# Editing a minibinder against pyruvate kinase

The target is pyruvate kinase from Bacillaceae, possibly a single domain of it.

Target sequence: MRNGVYTIDSIEKGQAKLLWREDESVEELMPIEKLGDAAKEGDLVRIESSETDVKIEFLKEETESIKEKIKAIKEQLLKRNQ

Starting binder sequence: GRRRYRFRVAAPPADSPEERKREAKRAARAARLRYASEFPTDLLRGLAEFAIDLILASPPDRPVVVEIVVERDDGGGVDLSYRRRYQ

A model of the two together, with the target as the first chain:
Amino acid sequence: MRNGVYTIDSIEKGQAKLLWREDESVEELMPIEKLGDAAKEGDLVRIESSETDVKIEFLKEETESIKEKIKAIKEQLLKRNQ
Amino acid sequence: GRRRYRFRVAAPPADSPEERKREAKRAARAARLRYASEFPTDLLRGLAEFAIDLILASPPDRPVVVEIVVERDDGGGVDLSYRRRYQ
Repeated sequence: MRNGVYTIDSIEKGQAKLLWREDESVEELMPIEKLGDAAKEGDLVRIESSETDVKIEFLKEETESIKEKIKAIKEQLLKRNQ
Repeated sequence: GRRRYRFRVAAPPADSPEERKREAKRAARAARLRYASEFPTDLLRGLAEFAIDLILASPPDRPVVVEIVVERDDGGGVDLSYRRRYQ
């Protein structure tokens, strides 16, 4: 799989669907066991894969920054229709 | 002038909340990909999450469409509005 930052788009049947942040048409499936129990939809992870290993880093600050941006967009939409 | 874009997410009736969410997310991803060259990813994800939230709050036994209208003016301002419809 390509190295880089992915969004955890969904978790179903023990599989996480990861979307490559640079181009979300690129998706990968990863067993949830590799991500660990704390993985949630919407989390950003950096993945570095080699022939023998996959290194996964949860990007907590970037994830919170995106959540804040999304919250602001939702608030704008709600105010518009009130 | 102003340009108008329609970010449209439709979900069929579903037998379970999980199925409803899966269908809504699939449709929202298709909408994000349609406009990926026009808008930043974080904006599109915000529109997608809003649409999914509305769909999941809607009765699951009815088809639902959320249409978000994005208007962009010459000054770079973005105006957002939406409509939810049942079919």

All structures and binding outcomes here are computer predictions, and none has been measured.

## Step 1: Arg22His

From what the model says, Arg22His likely has no effect on binding. Arg22, in the binder's first helix, forms a salt bridge with target Glu12. The shorter, mostly neutral histidine only grazes that glutamate, and binder Arg45 also loses its bridge to target Asp9. Neither pairing appears essential, and the starting sequence remains the working design.

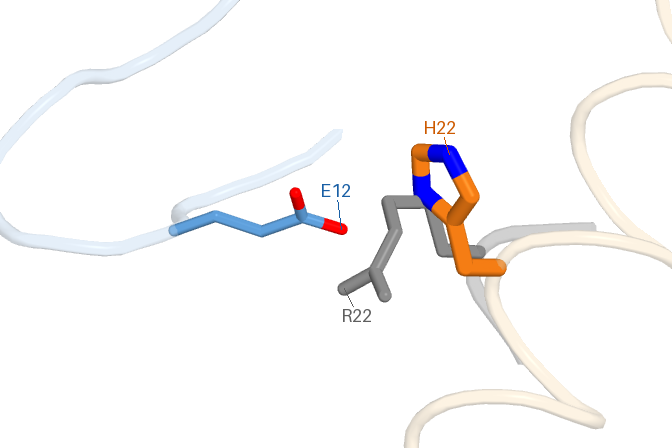
Arg22His beside target Glu12, with the old side chain in gray, the new one in orange and the target's residues in blue. Only one of the repeated predictions is pictured each time, with dashes for its possible hydrogen bonds; only those that persist from model to model count as bonds in the text.

## Step 2: Leu43Ser

Leu43Ser is a large loss for predicted binding. Leu43, in the binder's second helix, rests against Ile73 of the target's helix. With serine there, the model cannot place the binder reliably, so the new contacts are unknown. A small hydroxyl side chain probably leaves bare a hydrophobic patch on which docking depends. Leucine stays.

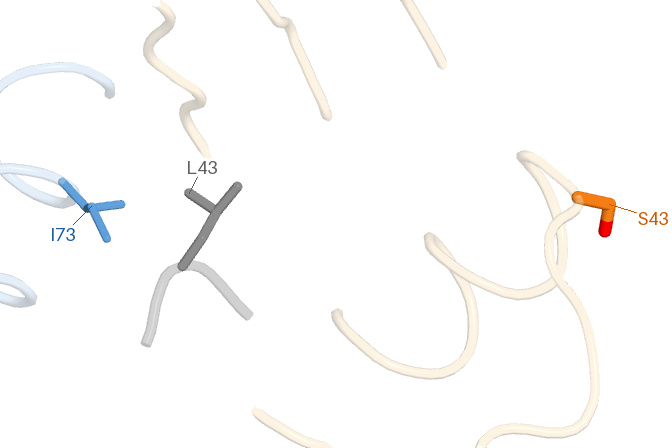
Leu43Ser near target Ile73, with the variant laid onto the earlier design's pose.

## Step 3: Val78Asn

The Val78Asn mutant is expected to bind just as the working design does. Val78, on the binder's third strand, makes only glancing contact with target Gln76. The asparagine variant forms a backbone hydrogen bond to that residue, while binder Arg45 loses its bridge to target Asp9. The exchange brings no net benefit, and the edit is dropped.

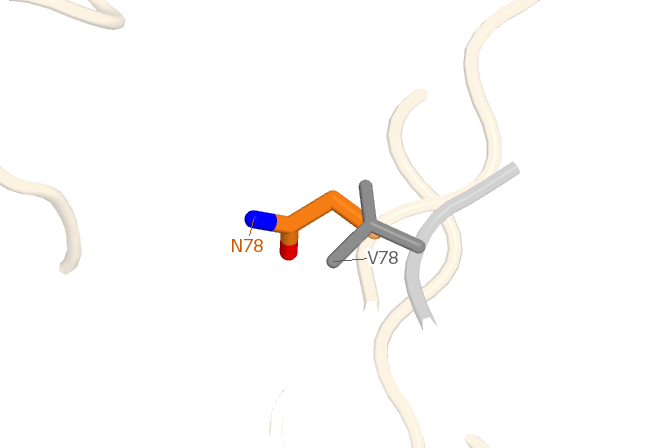
Val78Asn, with no target residue close enough to be drawn.

## Step 4: Arg45Glu

Computed for Arg45Glu: weaker binding to the target. Arg45, in the binder's second helix, lies against target Thr7 and forms salt bridges with target Asp9 and Glu24. Glutamate finds other partners, pairing with target Arg21 and leaning on Ile70, but it also puts a negative charge close to Glu24. That repulsion, in place of an attraction, plausibly outweighs the new contacts. Arginine stays.

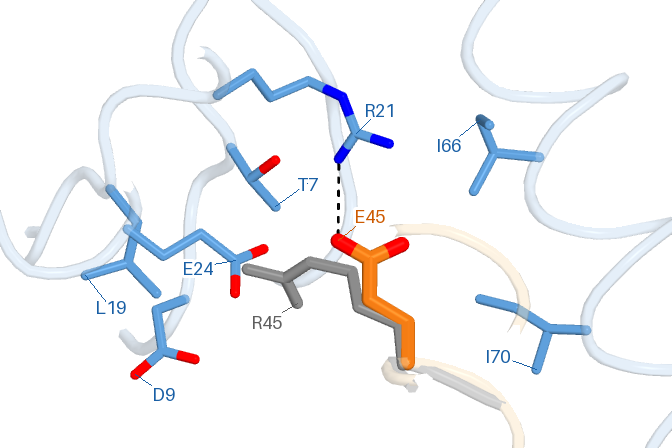
Arg45Glu among target Thr7, Asp9, Leu19, Arg21, Glu24, Ile66 and Ile70.

## Step 5: Phe50Ala

Phe50Ala seems to diminish predicted affinity. The ring of Phe50, in the binder's second helix, covers Lys74, Leu77 and Leu78 on the target's helix. Alanine hardly reaches Lys74 and Leu77 and loses Leu78 altogether. A methyl group is probably too small to bury this largely nonpolar surface, and the working design keeps phenylalanine.

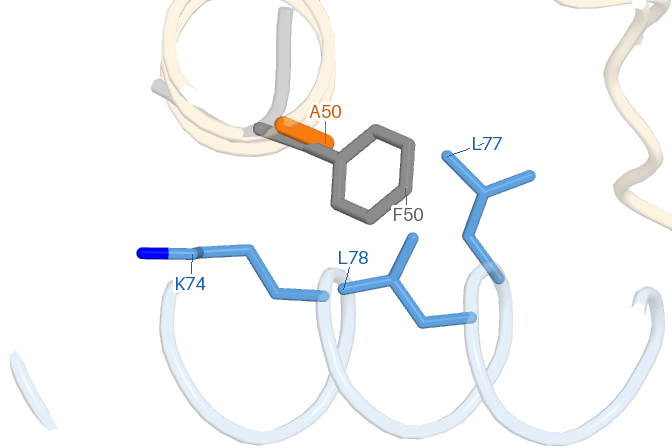
Phe50Ala facing target Lys74, Leu77 and Leu78.

## Step 6: Leu33Asn

The model suggests that Leu33Asn leaves binding about where it is. Leu33, in the binder's first helix, sits against the target loop residues Glu24 and Ser25, whereas asparagine holds no lasting contact. Elsewhere, target Asp9 trades its salt bridge with binder Arg45 for one with binder Arg29, and binder Asp42 stops packing against target Lys69. The leucine's contact with the loop looks dispensable, but nothing is gained and the edit is set aside.

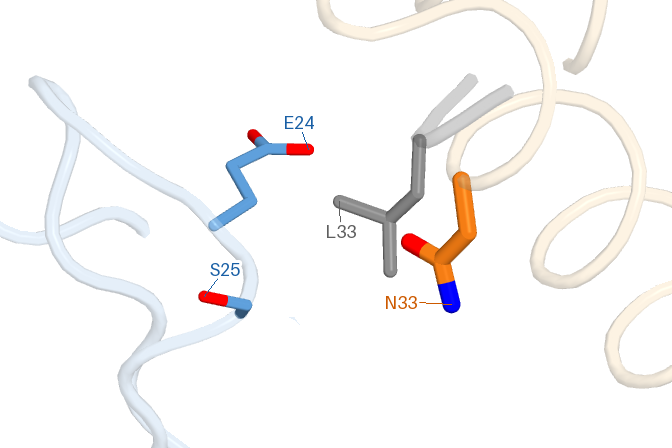
Leu33Asn beside target Glu24 and Ser25.

## Step 7: Val78Gln

As I read the prediction, Val78Gln is a non-event for binding. Glutamine, like valine, only brushes target Gln76. The larger change is at binder Arg45, which leaves target Thr7, Asp9 and Glu24 and settles against Ile70. That this costs so little suggests the penalty in step 4 owes more to introducing a negative charge than to losing arginine's bridges. The working design is unchanged.

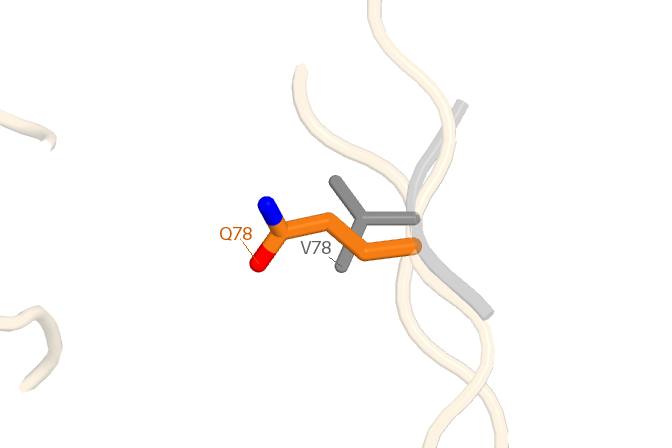
Val78Gln, with no target residue near enough to show.

## Step 8: Val78Leu

The Val78Leu mutant should, by the model's estimate, bind more avidly than the working design. Leucine skims target Gln76 just as valine does, and no other contact changes, so the contacts do not explain the gain. Since asparagine and glutamine are both neutral here, a larger nonpolar side chain may help the binder's own packing, though that is conjecture. Val78Leu enters the working design.

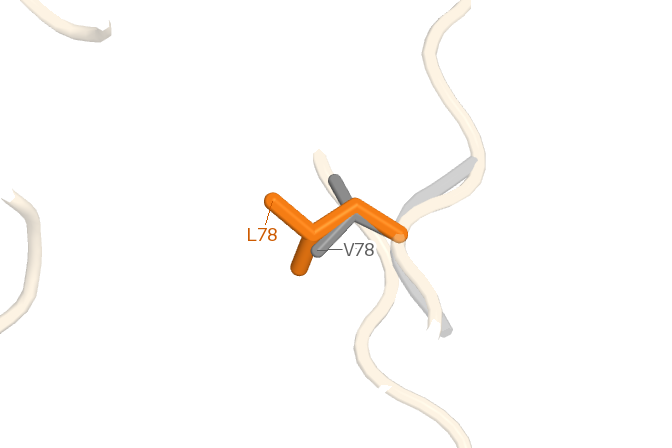
Val78Leu, with no target residue within drawing range.

## Step 9: Arg26Glu

For Arg26Glu, the computation gives tighter binding. Neither arginine nor glutamate at this position in the binder's first helix keeps a steady contact with the target, so there is no direct explanation. The helix is rich in arginine and lysine, and reversing a charge could ease repulsion within it or improve its longer-range attraction to the target. The edit is carried forward alongside Val78Leu.

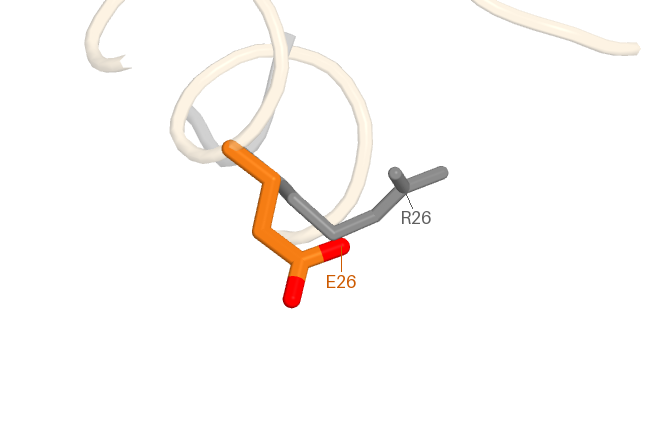
Arg26Glu, with no target residue close enough to appear.

## Step 10: Leu80Met

Leu80Met appears to leave modelled affinity intact. Leu80, on the binder's third strand, nestles against target Gln76 and Leu77. Methionine keeps the contact with Gln76 but gives up Leu77. A flexible hydrophobic side chain of similar size seems to suffice, perhaps because binder Phe50, Ile68 and Tyr82 still surround target Leu77. Leucine is retained.

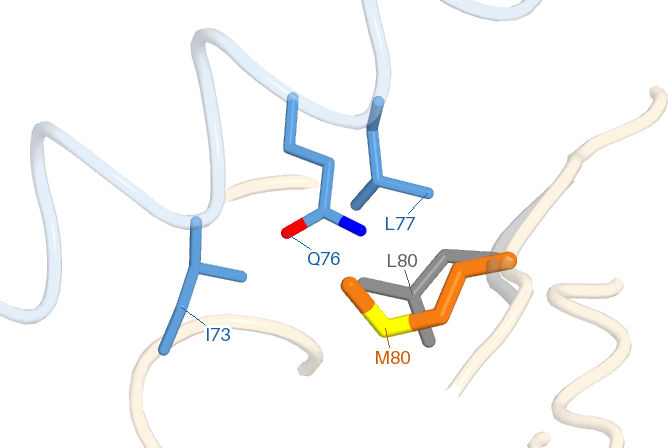
Leu80Met near target Ile73, Gln76 and Leu77.

## Step 11: Phe50Trp

According to the model, Phe50Trp likely diminishes binding. Tryptophan covers the same target residues as phenylalanine: Lys74, Leu77 and Leu78. At the end of the target chain, binder Ser81 gains a hydrogen bond to target Gln82, while binder Tyr82 loses a backbone hydrogen bond to target Asn81. The bigger ring may nudge this edge of the interface, but the contacts give no clear cause for the decline. Phenylalanine stays.

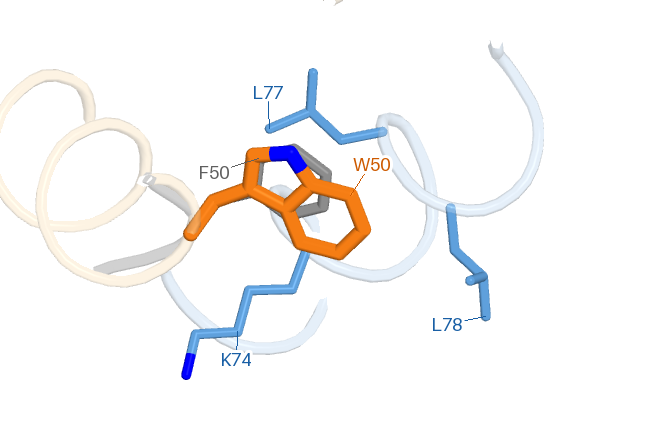
Phe50Trp against target Lys74, Leu77 and Leu78.

## Step 12: Thr41Ile

Thr41Ile is a gain for predicted binding. In the working design, Thr41 in the binder's second helix has only slight contact with target Arg21 and Glu24. Isoleucine fits snugly against both. Charged side chains have nonpolar stems, and a larger hydrophobic residue plausibly buries these better than threonine does.

Binder Glu26 also gains a salt bridge with target Lys17, which may contribute, while binder Tyr82 loses its hydrogen bond and packing with target Asn81. Thr41Ile joins Arg26Glu and Val78Leu in the working design.

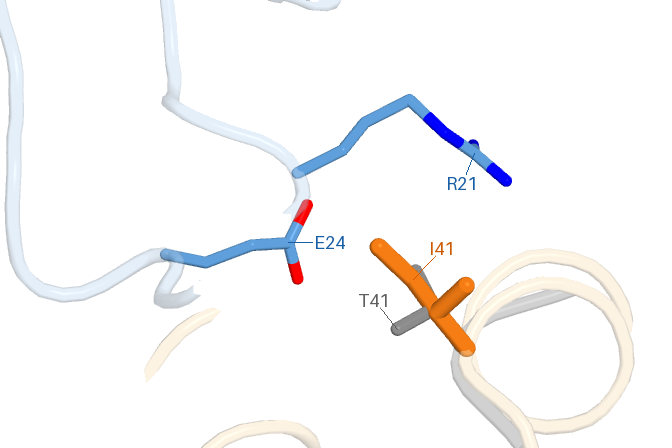
Thr41Ile beside target Arg21 and Glu24.

## Step 13: Asp79Glu

The Asp79Glu mutant is predicted to bind much like the working design. Asp79, on the binder's third strand, forms a salt bridge with Arg80 near the end of the target chain. Glutamate has the same charge, yet its longer side chain makes only marginal contact with the arginine. The bridge seems to contribute little, as is common for exposed ion pairs. The edit is not kept.

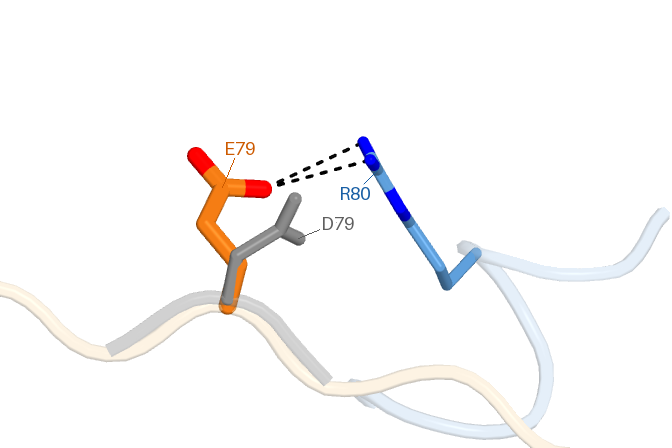
Asp79Glu near target Arg80.

## Step 14: Arg22His

Computed for Arg22His in the updated working design: unaltered binding. This time histidine lies against target Glu12 and hydrogen-bonds to it, replacing arginine's salt bridge. The outcome matches step 1, where histidine hardly engages the glutamate, so the details of this pairing appear to matter little. Arginine remains.

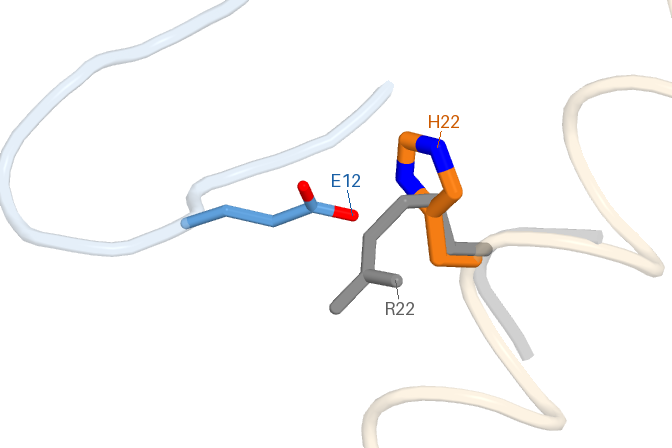
Arg22His in the updated design, next to target Glu12.

## Step 15: Lys25Ser

Lys25Ser seems to preserve predicted affinity. Lys25, in the binder's first helix, hydrogen-bonds to the backbone of target Asp9 and forms a salt bridge with target Glu41. Serine is too short to keep either and finds no stable partner. Binder Lys21 also pairs with Glu41, which may make Lys25 redundant. The working design stays as it is.

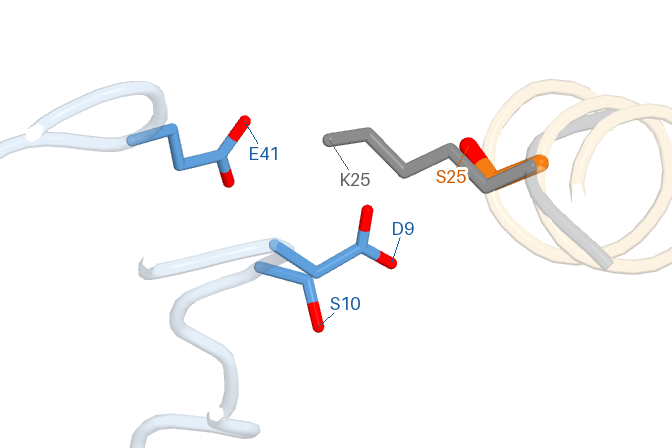
Lys25Ser near target Asp9, Ser10 and Glu41.

## Step 16: Ser81Tyr

Going by the model, Ser81Tyr likely makes no difference to binding. Ser81, on the binder's third strand, lightly brushes target Leu77, Arg80 and Gln82. Tyrosine settles against Arg80, and the neighbouring binder Tyr82 regains its packing with target Asn81. These added contacts bring no benefit, possibly because the end of the target chain is too mobile to offer a firm surface. Serine stays.

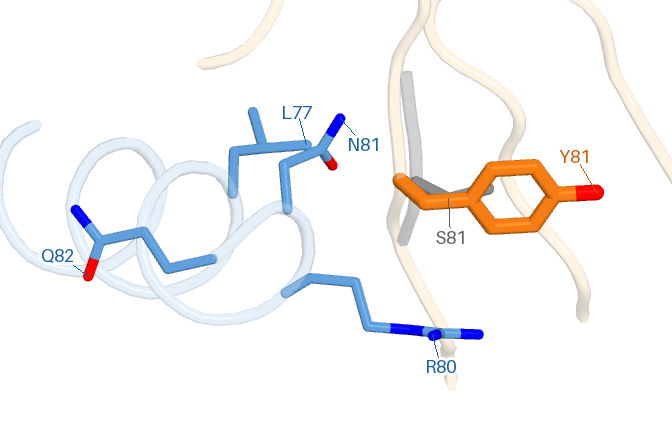
Ser81Tyr among target Leu77, Arg80, Asn81 and Gln82.

## Step 17: Leu33Glu

Leu33Glu reads as a loss for modelled binding. Like asparagine in step 6, glutamate gives up leucine's contact with target Glu24 and Ser25. This time the binder's first helix also loses salt bridges: Lys21 to target Glu41, Arg22 to target Glu12, and Glu26 to target Lys17.

Asparagine is tolerated, albeit in an earlier design, so charge is a likelier cause than lost packing. A carboxylate facing the target loop that carries Asp23 and Glu24 could push the helix out of position. Leucine is retained.

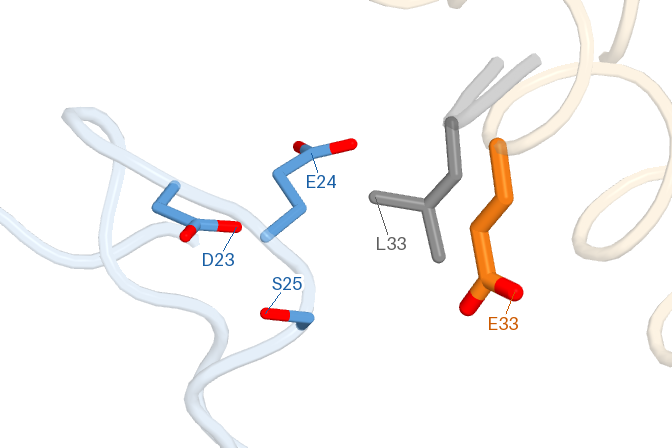
Leu33Glu beside target Asp23, Glu24 and Ser25.

## Step 18: Asp79Asn

The Asp79Asn mutant is expected to hold the target about as well as the working design does. Asparagine keeps aspartate's shape without its charge, and the salt bridge with target Arg80 becomes a hydrogen bond. Together with step 13, this suggests that the position does not need an ion pair. The edit is dropped.

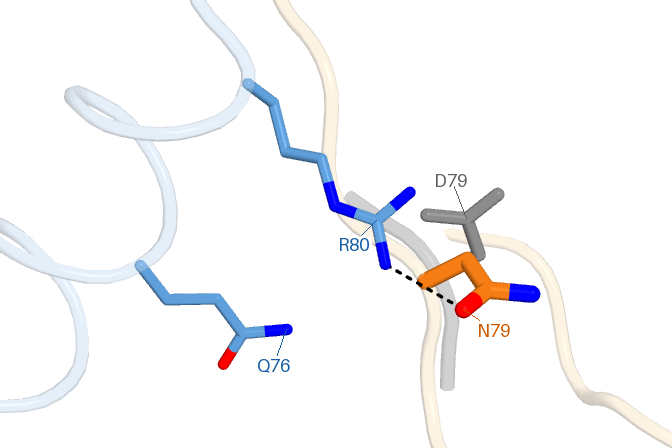
Asp79Asn near target Gln76 and Arg80.

## Step 19: Phe50Trp

For Phe50Trp in the current working design, computed binding is essentially unchanged. Tryptophan again covers target Lys74, Leu77 and Leu78 as phenylalanine does, now without shifts elsewhere. The same edit is unfavorable in step 11, before Thr41Ile, so its penalty may depend on context or reflect variation between predictions. The larger ring helps in neither case, and phenylalanine stays.

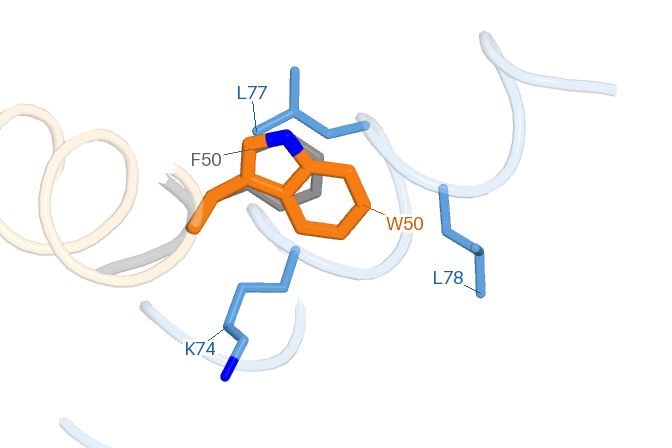
Phe50Trp in the current design, facing target Lys74, Leu77 and Leu78.

## The resulting design

The best design overall carries Arg26Glu/Thr41Ile/Val78Leu. It is predicted to bind far better than the starting sequence, and its interface is modelled with confidence.

Final binder sequence: GRRRYRFRVAAPPADSPEERKREAKEAARAARLRYASEFPIDLLRGLAEFAIDLILASPPDRPVVVEIVVERDDGGGLDLSYRRRYQ

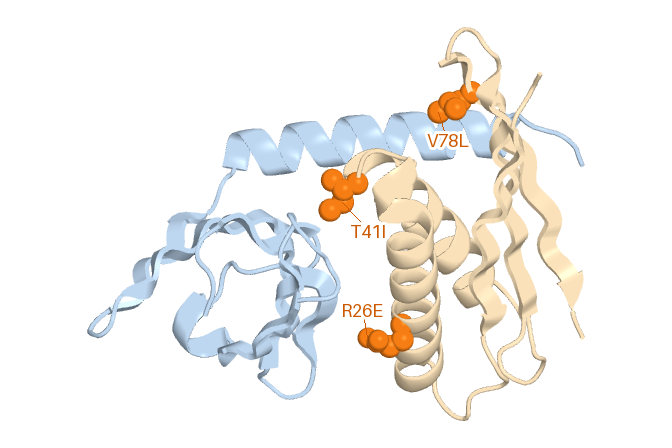
The whole final complex, with the target in pale blue, the binder in pale orange and the side chains that differ from the start as orange spheres.

## What this target wants from a binder

Above all, the predictions favor hydrophobic cover for the target's helix. Binder position 43 calls for a side chain like leucine against target Ile73, and position 50 for an aromatic ring over target Lys74, Leu77 and Leu78. Phenylalanine is enough there, and tryptophan adds nothing. Binder Ile68, Leu80 and Tyr82 complete the patch, with methionine acceptable at 80. Binder Asp42, Glu49 and Asp53 flank it by pairing with the target's lysines, although these edits do not test their importance.

Around the target loop from Arg21 to Ser25, the predictions favor isoleucine at binder position 41, arginine at 45, and an uncharged residue such as leucine or asparagine at 33. They also favor glutamate at binder position 26, which pairs with target Lys17 in the final model, and leucine at 78, though the contacts explain neither gain when it first appears.

The changes predicted to cost binding are small side chains at binder positions 43 and 50, and negative charges at 33 and 45, near target Glu24. Binder positions 22, 25, 79 and 81 tolerate the substitutions tried, so refining their peripheral contacts looks less promising than preserving the hydrophobic patch and respecting the charge of the target's loop.